The target is a YciI family protein from Bacteroidota.

Target sequence: MKEFMLLIRTQGDHLAELSPEQQQQHLKKVMTYMGGLMQSGKLNSAQPLDMEGVIISGAAGKLKDGPFNETKEVIAGYFLVQANSLEEAIQIAKENPVFEDGTGARIEVRPIKVMEGING

Starting nanobody, numbered sequentially along the chain like the target: QVQLQESGGGLVQAGGSLRLSCAASGRTGLINYMGWFRQAPGKEREFVAAIDLSSGSTYDADSVKGRFAISRDNAKNTVYLQMNSLKPEDTAVYYCAAGMYPEMVLDPDPVGYWGQGTQVTVSS

Computed backbone of the complex, before any changes:
Amino acid sequence: MKEFMLLIRTQGDHLAELSPEQQQQHLKKVMTYMGGLMQSGKLNSAQPLDMEGVIISGAAGKLKDGPFNETKEVIAGYFLVQANSLEEAIQIAKENPVFEDGTGARIEVRPIKVMEGING
Amino acid sequence: QVQLQESGGGLVQAGGSLRLSCAASGRTGLINYMGWFRQAPGKEREFVAAIDLSSGSTYDADSVKGRFAISRDNAKNTVYLQMNSLKPEDTAVYYCAAGMYPEMVLDPDPVGYWGQGTQVTVSS
């Protein structure tokens, strides 16, 4: 099996417009999704990310930081999954509850590169 | 896959003690919380106790507070439930549970990993 990164991309805080009850239901769906992946041995790691953050850019000796734009697409979290192929990883991504709330979310599915001396 | 193996159940007189064990094996890297649920015949599952494996913080149901204590041995990927002052009402099948977040082991409908259970019978 190979590892794949699923980057959850949203337009701002995708939960902010949900009622508390809707947020609770979303959380329950996410936990069911994660539980299924754990039980089948397909989940290696997952974390939600806070909406606040800083972008560091530039070159050595001239680095700058910058704020997030609230209307900009952000990474709301990630899943690191085990799958036998990119096609299987895509199917795992399609099952993510983030698509059920009509939030304009996108999931970027990327194979993990194996590099000798780092993760190889 | 994670496998949870319970042990330590049995028959005990009221007022007695038992210690349950739950050993986790397999891909345990995502397990941050472990705990115990129980189900008596004809009753709903109920939360008993849980522990944050990182901090050692514990959670106890009111019905067992002061009588049961959960503990951990992280080197063995094992948690223990010390059950003291047992009552006939404690008679149940005790299930080990494990998960990534506290909600996975504190909710009586856990979605993480479950063991097969061990019977505890407390006679009067």

Every structure and outcome here is computed, with each design judged at its predicted interface, and nothing has been measured.

## Design 1

We begin with p.Ser55Gly + p.Met100Arg + p.Pro102Val, and the modelled interaction gets weaker. The nanobody's position 55 lies in CDR2, and the other two lie in CDR3. Neither this design nor the start has a reliable pose, so contacts cannot tell us why. The start remains the running best.

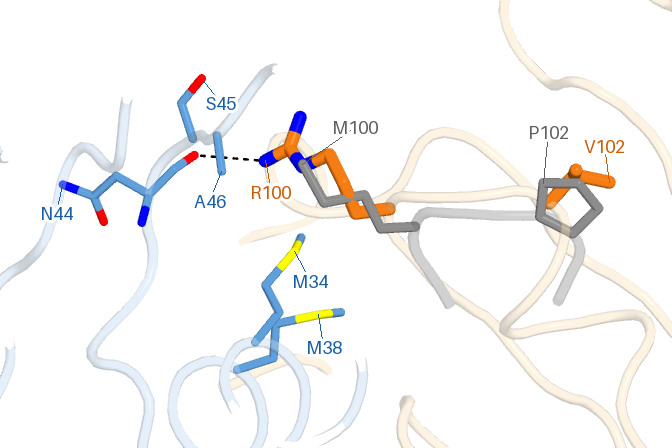
Here are p.Met100Arg + p.Pro102Val near target Met34, Met38 and Ala46, with old side chains gray, new ones orange and target residues blue. In every panel, a dashed line is a polar contact in that particular model; a bond that most other predictions lack is treated as absent in the text.

## Design 2

In CDR1, p.Arg27Gln + p.Leu30Tyr weakens the modelled interaction. One replacement removes a positive charge and the other adds a bulky ring, but with the pose still uncertain we cannot blame either. Both are dropped.

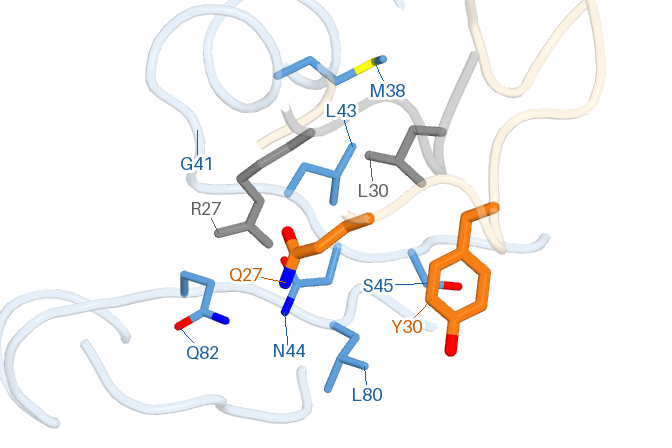
We see p.Arg27Gln + p.Leu30Tyr near target Met38, Gly41, Leu43 and Asn44.

## Design 3

With p.Asn32Lys + p.Pro102Val, the modelled interaction gets stronger. A credible pose now appears, although neither Lys32 in CDR1 nor Val102 in CDR3 holds a steady contact with the target. The effect may come through loop shape, since losing proline frees the backbone. Valine also appeared in the weaker Design 1, so we cannot credit it alone. This becomes the running best.

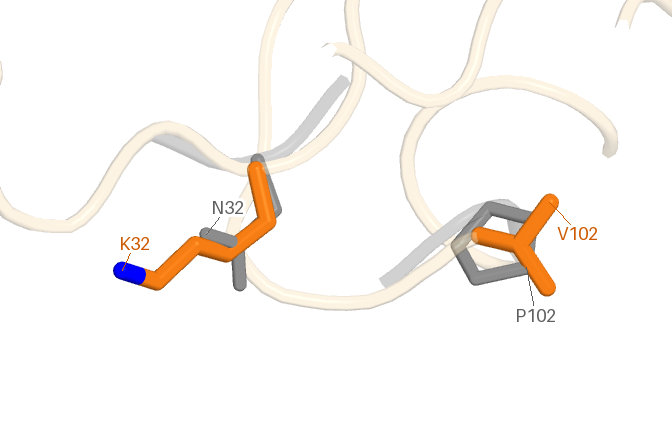
This view shows p.Asn32Lys + p.Pro102Val, with no target residue near enough to draw.

## Design 4

Next comes p.Tyr113His, which gives a weaker modelled interaction. In the running best, this CDR3 tyrosine rests against Met38 and Gln39 on a target helix and hydrogen-bonds to the Met38 backbone. With histidine, the pose becomes uncertain. The shorter, more polar ring probably cannot reproduce those contacts, and we keep tyrosine for now.

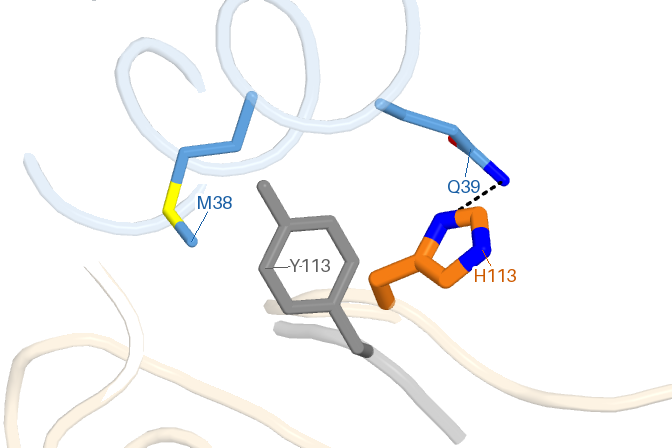
The replacement p.Tyr113His is shown beside target Met38 and Gln39.

## Design 5

After p.Asp107Gly + p.Pro110His, the modelled interaction is much weaker. These CDR3 residues only grazed the target, Asp107 at Lys28 and Pro110 at Gln39, yet the pose is no longer dependable. Losing a negative charge near lysine could matter, as could a bulkier residue at 110. The pair is discarded.

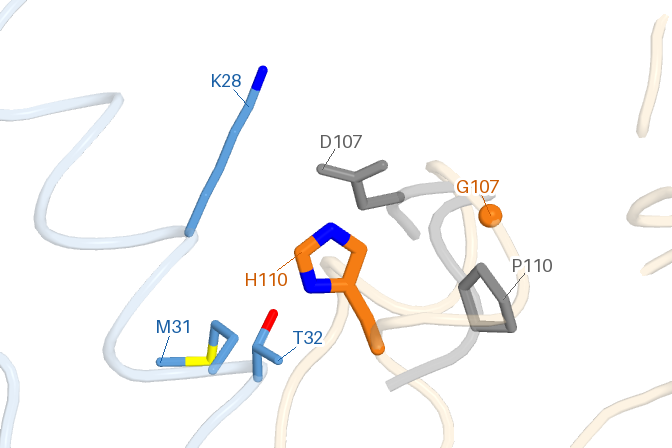
Here p.Asp107Gly + p.Pro110His appear with target Lys28, Met31 and Thr32.

## Design 6

The single replacement p.Tyr101Asp sharply weakens the modelled interaction. This CDR3 tyrosine lies against the target's Met31 and Met34 and hydrogen-bonds to the backbone of its Ala46. Aspartate leaves no trustworthy pose, plausibly because a short, charged side chain covers methionines poorly and is costly to bury. Tyrosine stays.

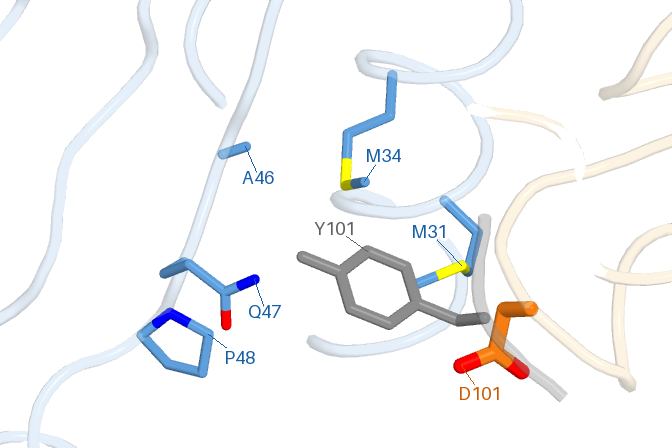
We see p.Tyr101Asp near target Met31, Met34 and Ala46.

## Design 7

With p.Gly112His, the modelled interaction becomes far weaker. Gly112 in CDR3 uses its backbone to hydrogen-bond with target Gln39, and histidine leaves the pose unresolved. Glycine allows close approach and unusual backbone angles, and a side chain here may interfere with either. We keep glycine.

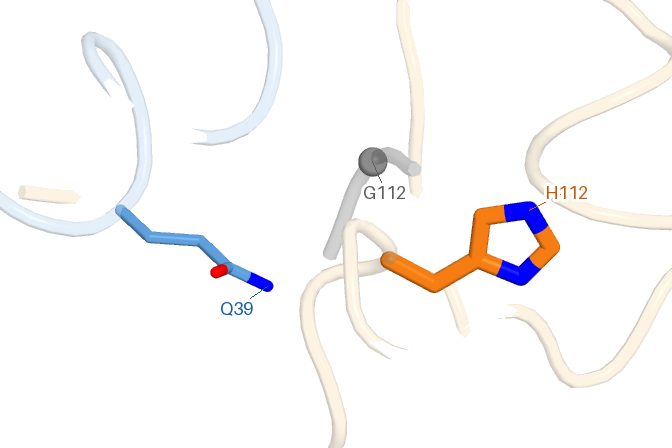
This close-up shows p.Gly112His beside target Gln39.

## Design 8

Back at position 101, p.Tyr101Ser makes the modelled interaction much weaker. Serine keeps a hydroxyl but has neither the reach to the target's Ala46 nor a ring to cover its Met31 and Met34, and the pose again becomes unreliable. Since serine is neutral, charge was probably not aspartate's only problem. The running best is unchanged.

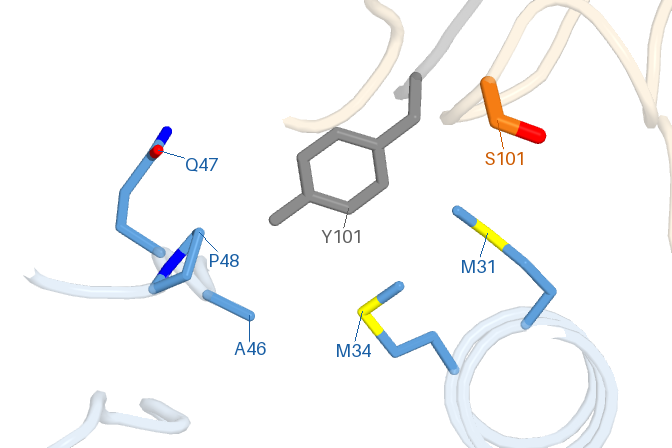
The replacement p.Tyr101Ser is drawn with target Met31, Met34 and Ala46.

## Design 9

For p.Tyr33Ala + p.Tyr101Trp, the modelled interaction gets stronger. Position 33 in CDR1 has no lasting target contact before or after. Tryptophan gives up the hydrogen bond to target Ala46, but keeps Met31 and Met34 and reaches Leu27 and Pro48 as well. Wider nonpolar coverage is a likely explanation, though the alanine may contribute indirectly. Both enter the running best.

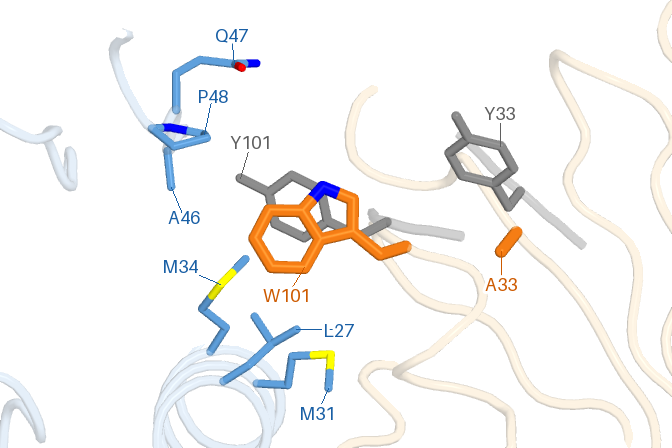
Here are p.Tyr33Ala + p.Tyr101Trp, with target Leu27, Met31, Met34 and Pro48.

## Design 10

The CDR3 pair p.Glu103Ile + p.Met104Ile weakens the modelled interaction greatly. Glu103 leaned on target Met31, and Met104 on both Met31 and Met34. With two isoleucines, no convincing pose remains. Being hydrophobic seems insufficient here, perhaps because branching close to the backbone spoils the fit. Neither is kept.

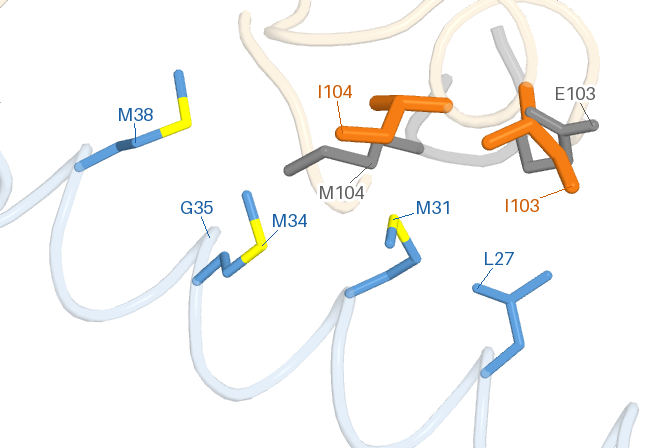
We see p.Glu103Ile + p.Met104Ile near target Met31, Met34 and Met38.

## Design 11

On its own, p.Pro110Ala strengthens the modelled interaction. By now this CDR3 proline sits against target Met31, and alanine does the same, so the contacts do not explain the gain. A small residue without proline's ring may let the loop settle more comfortably. Alanine joins the running best.

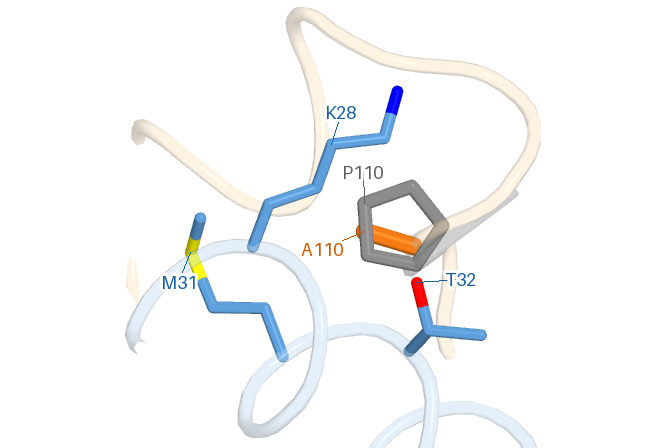
This view shows p.Pro110Ala with target Lys28, Met31 and Thr32.

## Design 12

Together, p.Ser55Asp + p.Leu106Gln + p.Tyr113Gly give a stronger modelled interaction. Positions 55 in CDR2 and 106 in CDR3 make no consistent target contact in either form. At 113, tyrosine's packing on target Met38 gives way to a glancing contact with Gln39. The contacts do not account for the improvement, but the ring is evidently dispensable in this setting, despite the histidine result. All three carry forward into the running best.

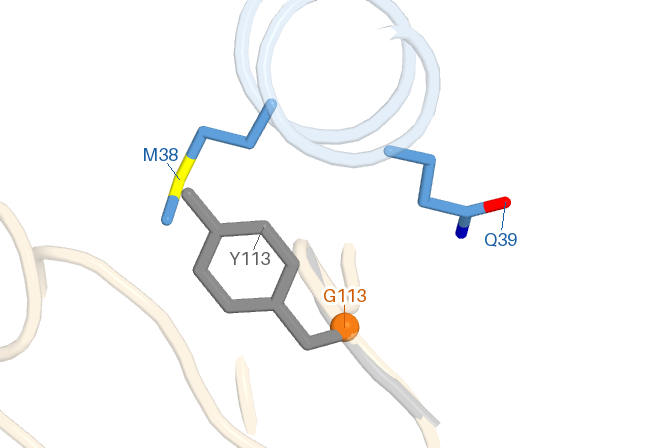
The replacement p.Tyr113Gly is shown beside target Met38 and Gln39.

## Design 13

Taken alone, p.Met104Ile leaves the modelled interaction far weaker. Methionine touched target Met31 and Met34, whereas isoleucine reaches only Met31. The nanobody's Met100 also loses target Met38, and its Glu103 loses Met31. This suggests that the long, flexible side chain helps seat the surrounding loop, and that this replacement could explain much of Design 10. Methionine stays.

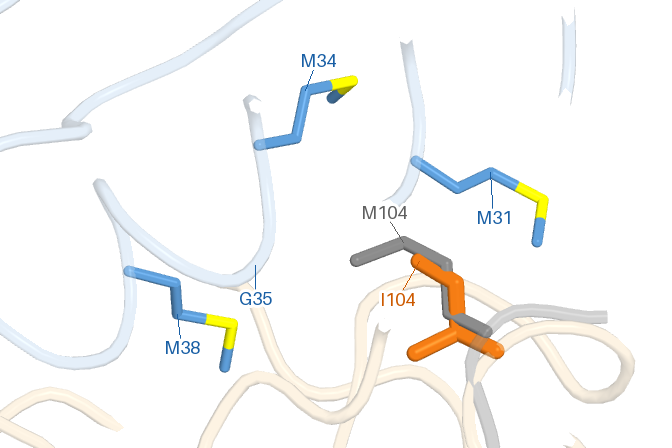
Here p.Met104Ile appears with target Met31, Met34, Gly35 and Met38.

## Design 14

With p.Met100Arg alone, the modelled interaction gets weaker. Met100 in CDR3 spans the target's Met34 and Met38. Arginine keeps Met34 and adds a hydrogen bond to the Ala46 backbone, but lets go of Met38. The new bond apparently does not repay the lost packing and a charge on a greasy surface, so we keep methionine.

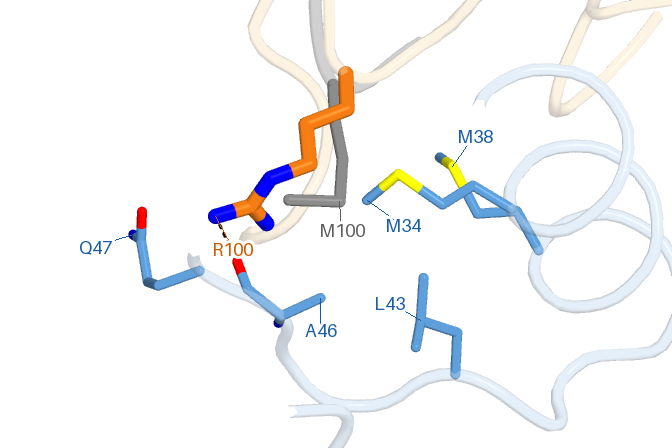
We see p.Met100Arg near target Met34, Met38 and Ala46.

## Design 15

A much weaker modelled interaction follows p.Met104Asn + p.Ala110Ser. Serine touches target Met31 just as alanine did. Asparagine trades packing on Met31 and Met34 for a hydrogen bond to the Met31 backbone, and the nanobody's Met100 again loses target Met38. The resemblance to Design 13 points toward position 104, without clearing the serine. Both are dropped.

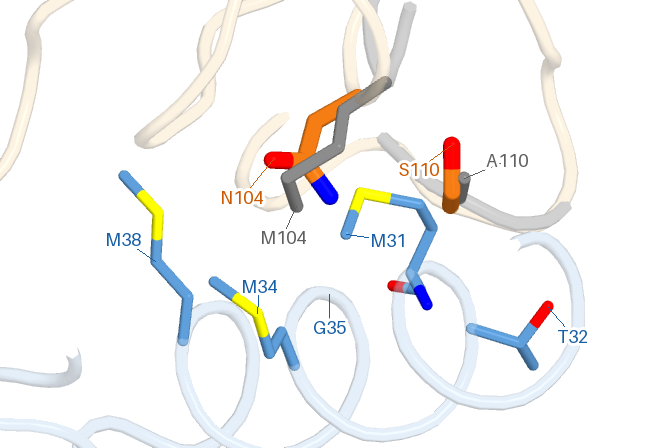
This close-up shows p.Met104Asn + p.Ala110Ser with target Met31, Thr32 and Met34.

## Design 16

With p.Met100Ile + p.Trp101Ser, the modelled interaction is essentially unchanged. Isoleucine preserves the packing on target Met34 and Met38. Serine loses tryptophan's contacts with Leu27 and Met34 and only brushes Met31, while the nanobody's Gln1 gains a contact with target Ser40. Given Design 8, this is surprising. Isoleucine may compensate, or the intervening replacements may have made the ring less necessary. The running best stands.

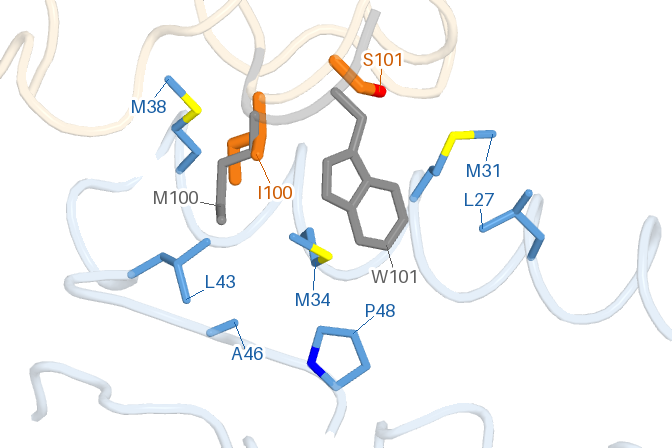
Here are p.Met100Ile + p.Trp101Ser near target Leu27, Met31, Met34 and Met38.

## Design 17

The combination p.Leu30Ile + p.Met104His + p.Asp107His weakens the modelled interaction. In CDR1, Ile30 keeps leucine's contacts with target Met38, Leu43 and Asn44, and in CDR3, His104 still touches Met31 and Met34. His107, however, loses aspartate's salt bridge to target Lys28 and merely skims Met31. The nanobody's Met100 shifts from target Met34 and Met38 to Ser45, and its Trp101 loses Met31. The missing charge pair and disturbed packing may both matter, and none of these replacements is kept.

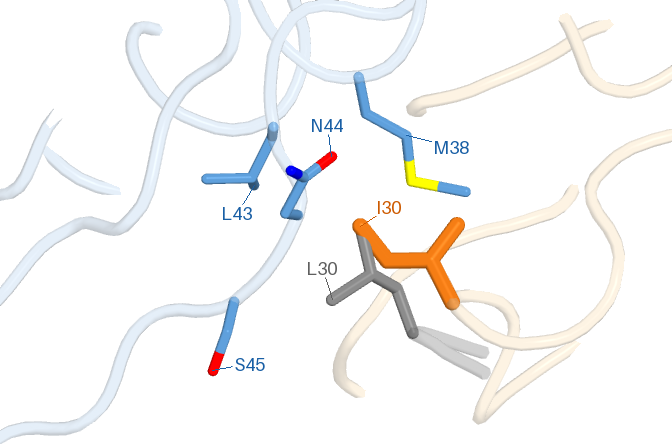
The replacement p.Leu30Ile is drawn with target Met38, Leu43, Asn44 and Ser45.

## What the target wants

The overall best is Design 12, with a confidently predicted interface and a modelled interaction far stronger than the start's. It carries p.Asn32Lys + p.Tyr33Ala + p.Ser55Asp + p.Tyr101Trp + p.Pro102Val + p.Leu106Gln + p.Pro110Ala + p.Tyr113Gly.

Final sequence: QVQLQESGGGLVQAGGSLRLSCAASGRTGLIKAMGWFRQAPGKEREFVAAIDLSDGSTYDADSVKGRFAISRDNAKNTVYLQMNSLKPEDTAVYYCAAGMWVEMVQDPDAVGGWGQGTQVTVSS

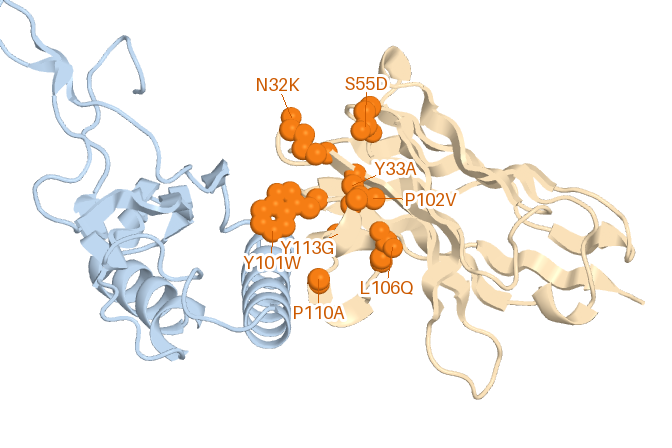
The whole final complex has the target in pale blue, the nanobody in pale orange and side chains that differ from the start as orange spheres.

The predictions favor nonpolar cover for the target's helical Leu27, Met31, Met34 and Met38, supplied mainly by CDR3. That means methionine at nanobody position 104, methionine or possibly isoleucine at 100, and alanine at 110. A large aromatic residue suits 101, although serine is tolerated in one combination. Glu103 adds packing on target Met31, and Leu30 from CDR1 covers target Met38, Leu43 and Asn44.

Around this patch, the models favor keeping the polar contacts. The nanobody's Asp107 pairs with target Lys28, and its Arg27 hydrogen-bonds to Asn44 and the backbones of Gly41 and Leu43. Its Gln1 and the backbones of its Val111 and Gly112 hold target Gln39.

The predictions argue against isoleucine at nanobody position 104 and, less directly, polar residues there. They also disfavor arginine at 100, aspartate at 101 and histidine at 112 or 113. Above all, they favor keeping the target's methionines covered over trading that packing for an extra hydrogen bond.